The target is a DUF5004 domain-containing protein from Bacteroidota.

Target sequence: MQKLFRAGLMMLSVSFLLTACQPDAHKELDAPRNILASLEGTWKLTKATQVDESAKAKGFPFKEIDITTLFPYTDFRITFNLNAGAPGTFTTVPGASPKIIKLTSGTWSVDNAASPKNITLTSGASTEVTTLGGYPVGASNTLKLAVARVEAATGKTVITYSYEFAKQ

Starting minibinder sequence: QFELIQLDLSGESEKTAAKILKKLAKIAKEDAKKGIFPMYKVKAPKASKKIRKELKDAFDDNDLGPTTITN

Computed backbone of the complex, before any changes:
């Protein structure tokens, strides 16, 4: 009775643990899916770069300008929260910084949970989209967001503002 | 490289500063239609924290170039 009970529990525990172990964080949460978890937290802006997209498209040598010290950009913070492992709320605190993101609070979503490229920020009827420039995958705790300025007449992007953040 | 526009309105009345900044915001919106996005630094009268906030929000909330308005 005791040997059958231990064997039965061990088989049930092994099956459950193997299912749980097989879906452990490393196997079920491969690198693209862990990106949402890596976005969670409060991020302080550390670098702002202005990209002249017209000059870049023409191959001109000066496409990018570091503008970090022209404004108090390092006052800017954004917080991403998860809700049960999915995107939840966000907040922004610009301080004296330019409002690189207009919305101050709301909910966030991504275009692709496994490989996000765009983050949509929503507050009531208002939406704002920012582009991920890379992933803060473990090693650097770095987030990169991009915001475009578009010539209305042509629909062409003429400036991209690239913002780098460090996790607080 | 896109232009940086700096205005020192610290010696102006709050009414005059507000009028100038409303004109600047209108010009900036017209420039944006043409794909022109200057950056702006504006020094406002110190007694004008409410006006500074309202005008900064008018620039930041309209997808213009980076802008600060300080006292």
């Amino acid at each position: 009775m005791q040997k059958l009970f231990r064997a039965g529990l061990m088989m049930l525990s092994v099956s459950f643990l193997l299912t749980a172990c097989q879906p452990d964080a490393h196997k079920e949460l491969d690198a693209p899916r862990n990106i949402l978890a890596s976005l969670e937290g409060t991020w302080k802006l550390t670098k702002a770069t202005q990209v002249d997209e017209s000059a870049k498209a023409k191959g001109f040598p000066f496409k990018e300008i570091d503008i970090t010290t022209l404004f108090p950009y390092t006052d800017f913070r954004i917080t991403f929260n998860l809700n049960a492992g999915a995107p939840g709320t966000f907040t922004t605190v610009p301080g004296a910084s330019p409002k690189i993101i207009k919305l101050t609070s709301g909910t966030w979503s991504v275009d692709n949970a496994a490989s996000p490229k765009n983050i949509t920020l929503t507050s009531g009827a208002s939406t704002e989209v920012t582009t991920l420039g890379g992933y803060p995958v473990g090693a650097s705790n770095t987030l990169k967001l991009a915001v475009a300025r578009v010539e209305a007449a042509t629909g062409k992007t003429v400036i991209t503002y690239s913002y780098e953040f460090a996790k607080q | 490289q896109f232009e940086l526009i700096q205005l020192d309105l610290s010696g102006e009345s709050e009414k005059t500063a507000a009028k100038i900044l409303k004109k600047l915001a209108k010009i900036a919106k017209e420039d944006a239609k043409k794909g022109i996005f200057p950056m702006y630094k504006v020094k406002a009268p110190k007694a004008s924290k409410k006006i500074r906030k309202e005008l900064k929000d008018a620039f930041d909330d309209n997808d213009l170039g980076p802008t600060t308005i300080t006292n």

The structures and binding outcomes that follow are all computed predictions, not experimental measurements.

## Leucine at 39

What does M39L do in the binder's second strand? It ranks far worse than the starting design, which remains the running best. M39 lies against the target's I67 and F71, but with leucine the calculation finds no reliable binding arrangement. Both side chains are hydrophobic, so shape may be the issue: leucine branches, while methionine is slender and flexible.

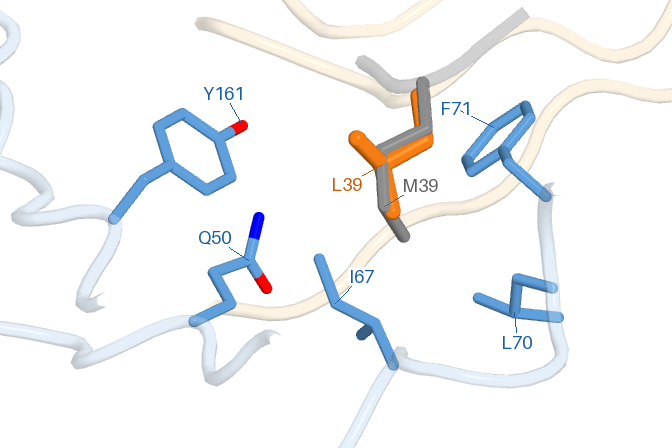
M39L beside the target's I67, L70 and F71, with the old side chain gray, the new one orange and target residues blue. Throughout, dashed lines are the polar contacts of just the one model drawn; a bond that most other predictions lack is treated as absent in the text.

## Arginine at 37

How does F37R fare in the loop before that strand? The predicted effect is strongly negative. The binder's F37 rests against the target's R149, V150, V158 and I159, and the arginine variant has no dependable placement. A positive charge probably suits this largely nonpolar patch poorly, especially beside another arginine.

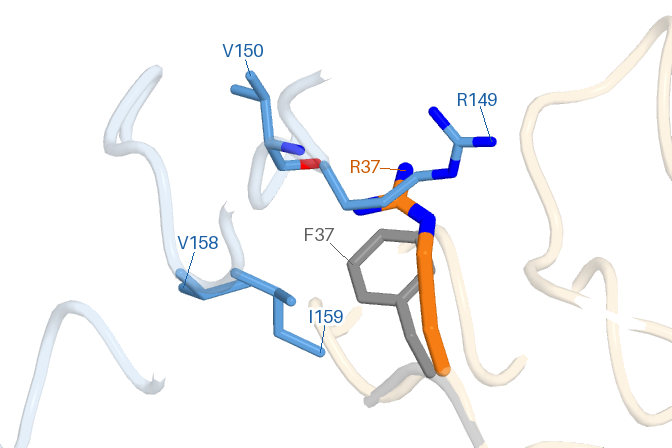
F37R laid onto the earlier design's pose, with the target's R149, V150, V158 and I159.

## Histidine at 39

Can a ring stand in for methionine, as in M39H? The calculation heavily disfavors it. The fit against the target's I67 and F71 gives way to an uncertain complex. Histidine is stiffer and more polar than methionine, and either property could hinder packing between two hydrophobic side chains.

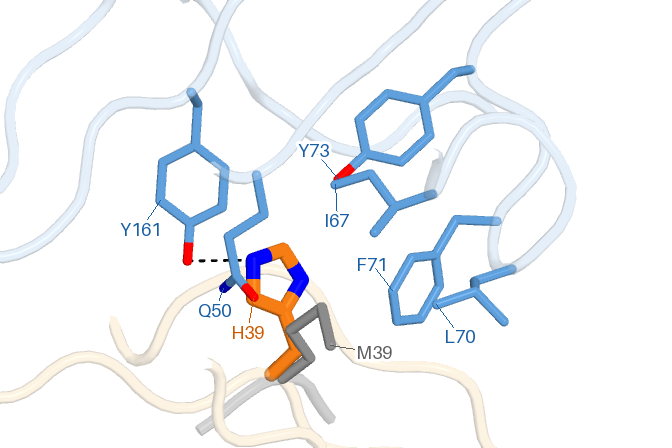
M39H near the target's I67, L70, F71 and Y73.

## Glutamate at 37

What about a negative charge, with F37E? This variant ranks far worse. Glutamate could in principle pair with the target's R149, but no convincing complex emerges. The likely cost is the loss of the ring that covers the target's V150, V158 and I159.

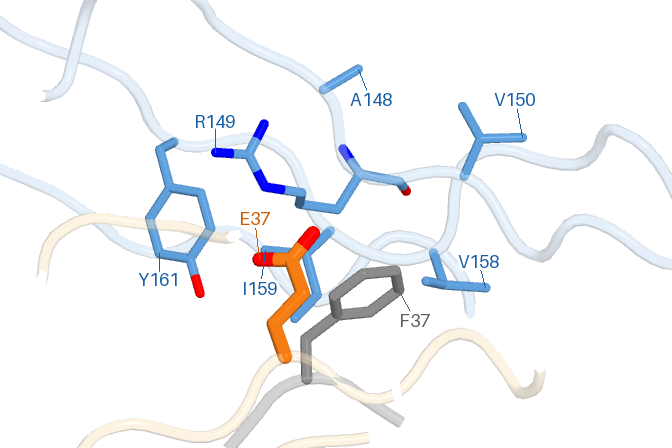
F37E superimposed on the earlier design's pose, near the target's R149, V150, V158 and I159.

## Alanine at 4

What happens when L4A shortens a side chain in the binder's first strand? The modelled interface deteriorates sharply. L4 only grazes the target's F71, whereas A4 sits against the target's L70, and the backbone hydrogen bond from binder D63 to target R149 disappears. That distant change suggests a shift in the binder, perhaps because leucine supports its fold.

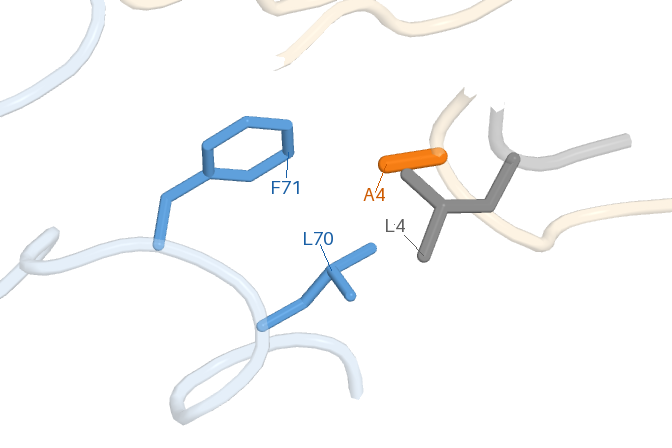
L4A with the target's L70 and F71.

## Methionine at 66

How does the loop before the binder's third strand respond to P66M? The mutation is computed to be highly unfavorable. P66 meets the target's F71, P98 and Y161, while methionine keeps only the latter two. Binder L64 also loses its backbone hydrogen bond to target R149, and binder T68 leaves target P98. Proline's compact ring may both fit this spot and hold the loop in shape.

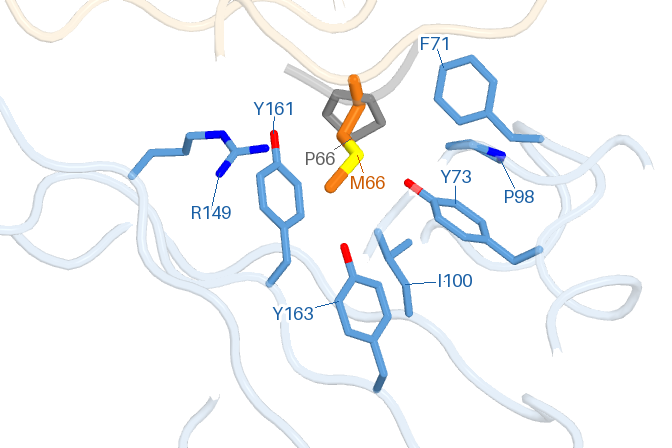
P66M among target residues including F71, Y73, P98 and Y161.

## Aspartate at 37

Does a shorter acid, F37D, behave differently from glutamate? No, its predicted effect is also strongly negative. The ring's contacts with the target's R149, V150, V158 and I159 are gone, and no trustworthy arrangement takes their place. With charges of both signs disfavored, this position appears to need nonpolar surface.

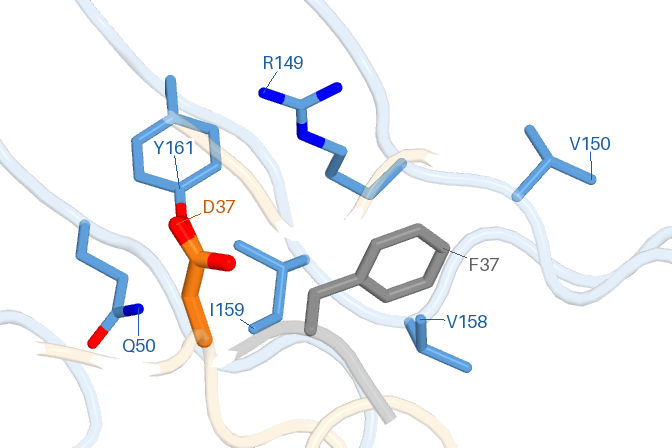
F37D near the target's R149, V150, V158 and I159.

## Glutamine at 39

Glutamine is about as long and flexible as methionine, so where does M39Q rank? Far below the running best. The binder can no longer be placed with confidence, where M39 had settled against the target's I67 and F71. Taken with leucine and histidine, this suggests that the site needs both methionine's shape and its nonpolar character.

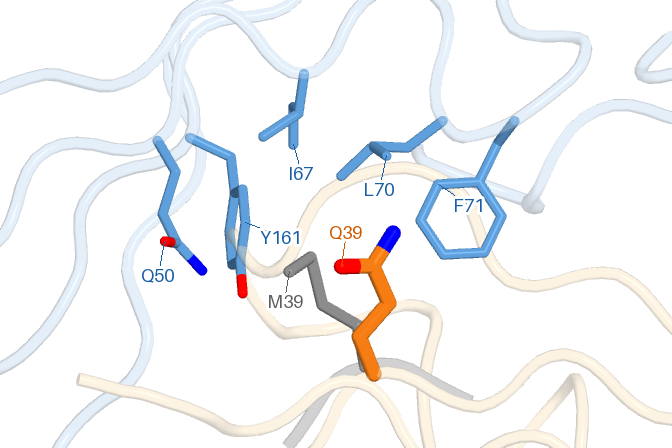
M39Q laid onto the earlier design's pose, beside the target's I67, L70 and F71.

## Phenylalanine at 32

What does A32F bring to the binder's first helix? The calculation strongly disfavors it. A32 just brushes the target's V150, E151 and A152, and with phenylalanine the binding position becomes uncertain. A light contact need not mean spare room, and the ring may crowd either the target or the binder itself.

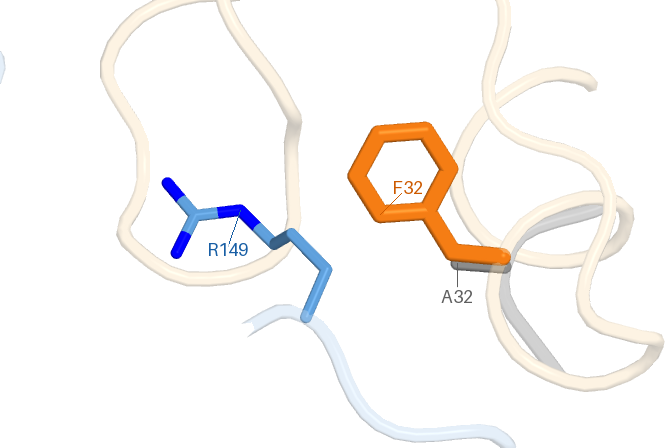
A32F superimposed on the earlier design's pose, with the target's R149.

## Leucine at 41

What follows when K41L removes a charge from the binder's second strand? The modelled interface improves, and this variant becomes the running best. K41 touches the target's L70 and F71 and hydrogen bonds to the L70 backbone, while leucine keeps only the F71 contact. Binder M39 gains a contact with target Q50. Meanwhile, binder L64 loses its backbone hydrogen bond to target R149, and binder T68 draws back from target F71 and P98.

The design thus ranks better despite losing contacts. A plausible reason is that leucine can lie against an aromatic ring without the cost of partly burying a charge.

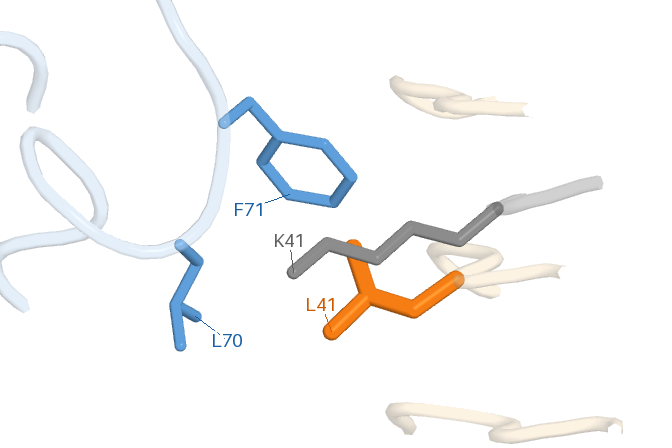
K41L with the target's L70 and F71.

## Methionine at 37

With K41L carried forward, is a hydrophobic chain enough in F37M? It is not: the variant ranks far worse. F37 in the running best covers the target's R149, V158 and I159, yet methionine yields no well-defined complex. Since it carries no charge, the missing feature is probably the broad, flat ring.

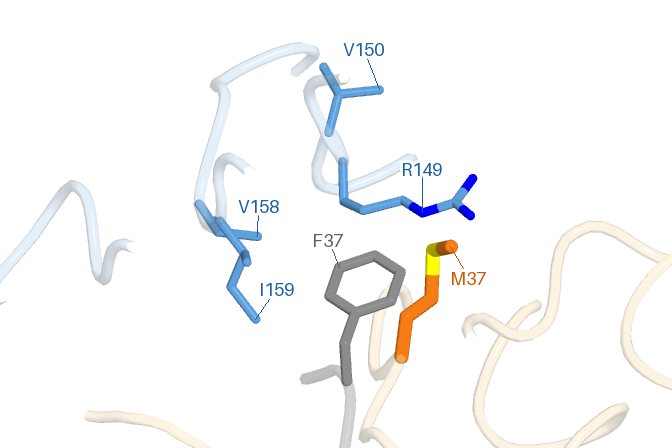
F37M beside the target's R149, V150, V158 and I159.

## Asparagine at 60

How does D60N, in the binder's second helix, compare with the running best? The predicted effect is negative. D60 lies against the target's K99 and hydrogen bonds to its backbone, while asparagine keeps the contact without the bond. Binder D57 loses its salt bridge to K99, and binder D63 switches its salt bridge from target K102 to K99. Removing one charge seems to reshuffle the whole group of acids facing these lysines.

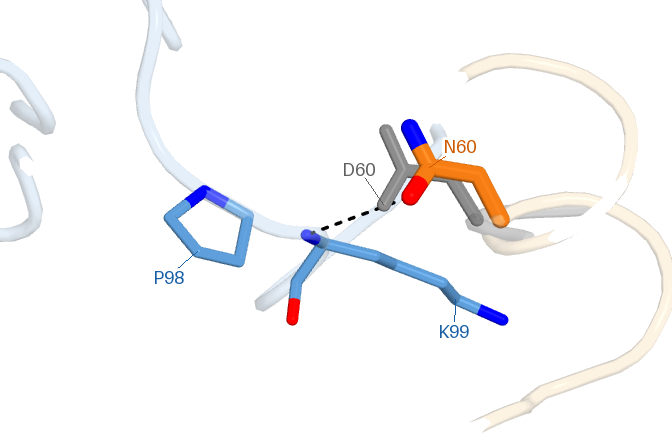
D60N with the target's P98 and K99.

## Methionine at 64

What does L64M change in the loop after that helix? The ranking is essentially unchanged, so leucine stays. Either side chain only skims the target's R149, which may explain the tolerance. Binder D61 gains a salt bridge to target K99 and binder T68 regains its contact with target F71, but these bring no clear predicted benefit.

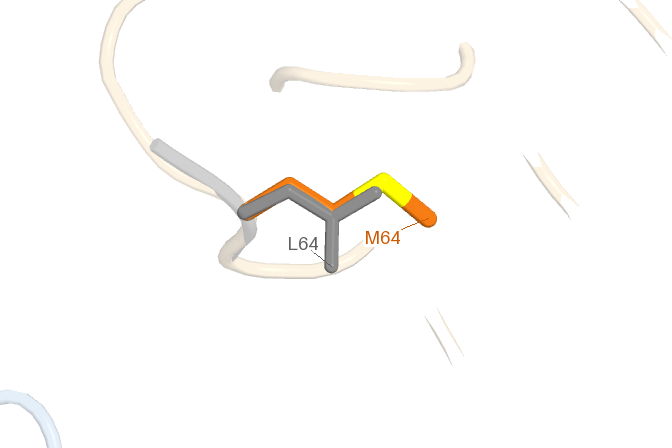
L64M, with no target residue near enough to be drawn.

## Alanine at 68

What comes of trimming a side chain in the binder's third strand with T68A? The mutation is computed to be favorable and joins K41L in the running best. T68 makes only glancing contact with the target's F71 and P72, whereas alanine settles against F71. Binder D61 also forms a salt bridge with target K99, though that appears with L64M too, to no advantage. The likelier explanation is that a small nonpolar group lets the strand approach the ring more closely.

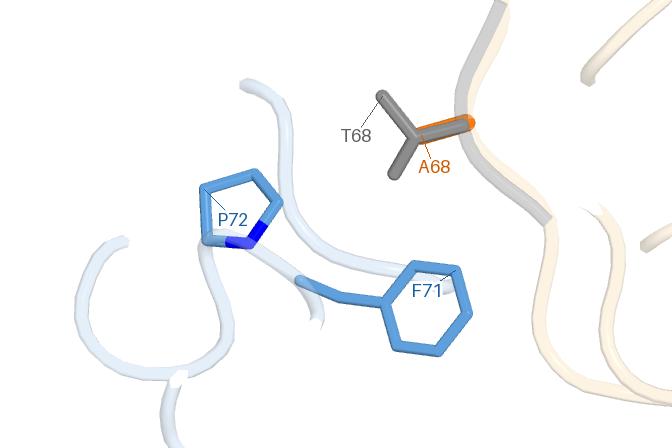
T68A with the target's F71 and P72.

## Aspartate at 36

How does the binder take I36D, in the loop after its first helix? The calculation disfavors it by a wide margin. I36 has no consistent contact with the target, yet the aspartate variant has no reliable bound arrangement. The contacts do not explain this, though isoleucine may help position the neighboring F37 from within the binder.

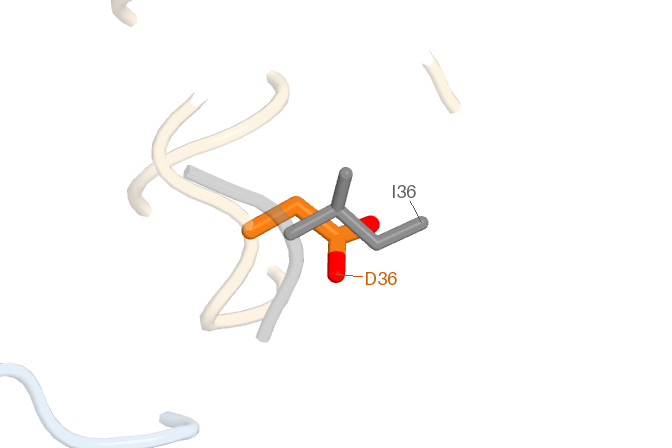
I36D laid onto the earlier design's pose, with no target residue near enough to be drawn.

## Tyrosine at 35

What does G35Y do in the same loop? It ranks far worse. G35 lightly touches the target's E151 and V158, and with tyrosine the binder's placement is in doubt. Glycine takes little space and permits backbone turns that other residues resist, so either crowding or strain could be responsible.

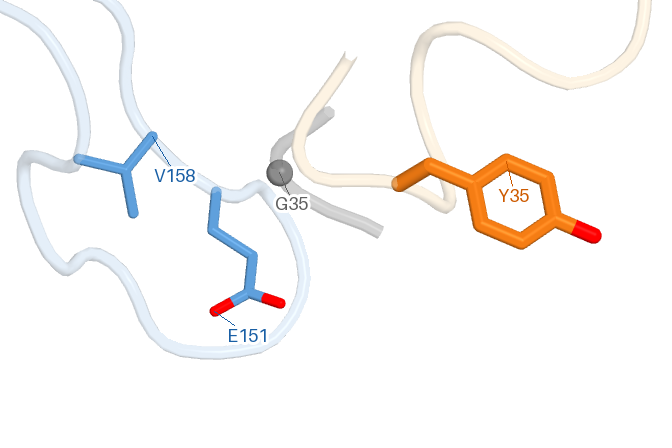
G35Y with the target's E151 and V158.

## Methionine at 2

Near the binder's N-terminus, what is the effect of F2M? The modelled interface deteriorates. In the running best, F2 lies against the target's I65 and L70, while methionine reaches only I65. The wider ring probably covers this hydrophobic surface more fully.

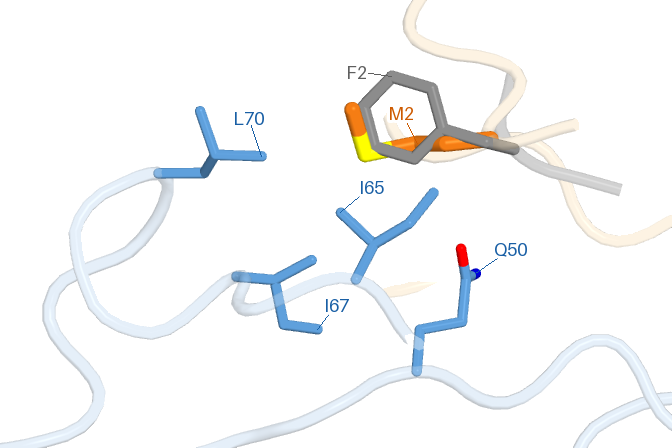
F2M near the target's Q50, I65, I67 and L70.

## Tyrosine at 37

What if the ring gains a hydroxyl, through F37Y? The predicted effect is about neutral, and phenylalanine stays. Tyrosine retains the contacts with the target's R149, V158 and I159, and trades packing against V150 for a hydrogen bond to its backbone. Binder K33 gains a backbone hydrogen bond with target A152, binder D63 gains a salt bridge with target R149, and binder F2 moves from target L70 to Q50.

The added polar contacts give no net gain in the ranking. Still, tyrosine is the only replacement tolerated here, which points to the aromatic ring as the feature that matters.

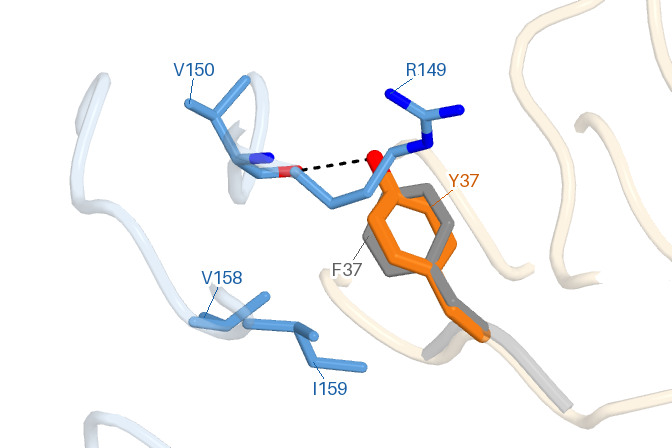
F37Y beside the target's R149, V150, V158 and I159.

## Leucine at 25

How does A25L fare in the binder's first helix? The calculation favors it, and it enters the running best. Neither alanine nor leucine makes lasting contact with the target, although binder M39 now also meets target L70. Leucine may fill space within the binder and steady its binding face, but the contacts alone cannot establish that.

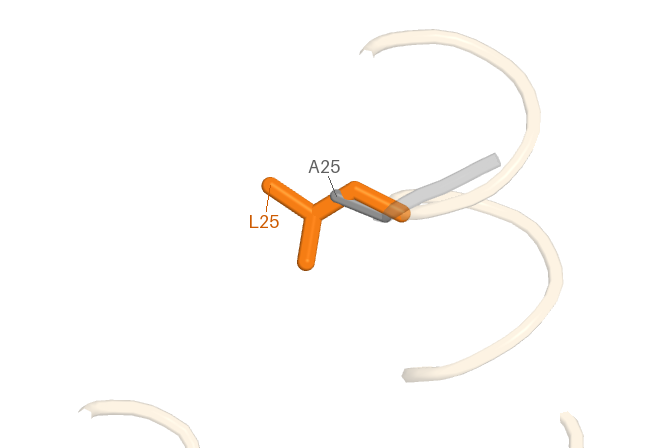
A25L, with no target residue near enough to be drawn.

## What the predictions favor

The best design overall carries A25L, K41L and T68A. It ranks far better than the start, and its interface is predicted with confidence.

Final sequence: QFELIQLDLSGESEKTAAKILKKLLKIAKEDAKKGIFPMYLVKAPKASKKIRKELKDAFDDNDLGPTAITN

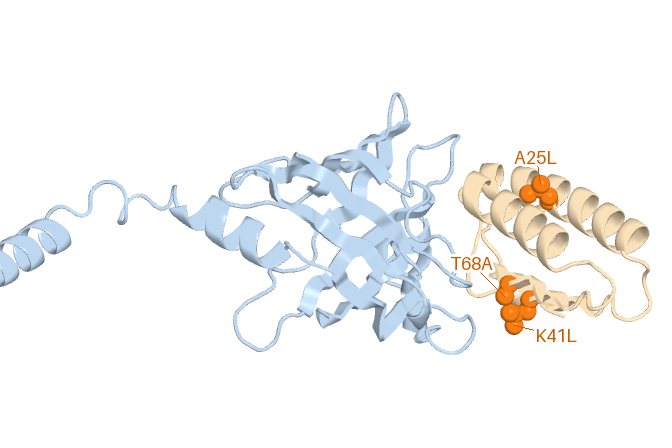
The whole final complex, with the target pale blue, the binder pale orange and the side chains that differ from the start as orange spheres.

The predictions favor nonpolar side chains of particular shapes around the target's F71. These are methionine at binder position 39, which also meets target I67 and L70, leucine at 41, alanine at 68, and proline at 66, which also meets target Y73 and Y161. Binder position 37 needs an aromatic ring, phenylalanine or tyrosine, against the target's R149, V158 and I159. Phenylalanine is also preferred to methionine at binder position 2, beside target I65.

The target's lysines are met by acids in the model. Binder D57, D60 and D61 gather around K99, while binder D63 pairs with K102 and hydrogen bonds through its backbone to target R149. Of these acids only D60 is tested, and aspartate ranks above asparagine there.

Binder residues with little or no target contact matter too, with leucine favored over alanine at 4 and 25. The calculations argue against a charge or methionine at 37, leucine or polar residues at 39, methionine at 66, aspartate at 36, and bulky rings in place of A32 or G35.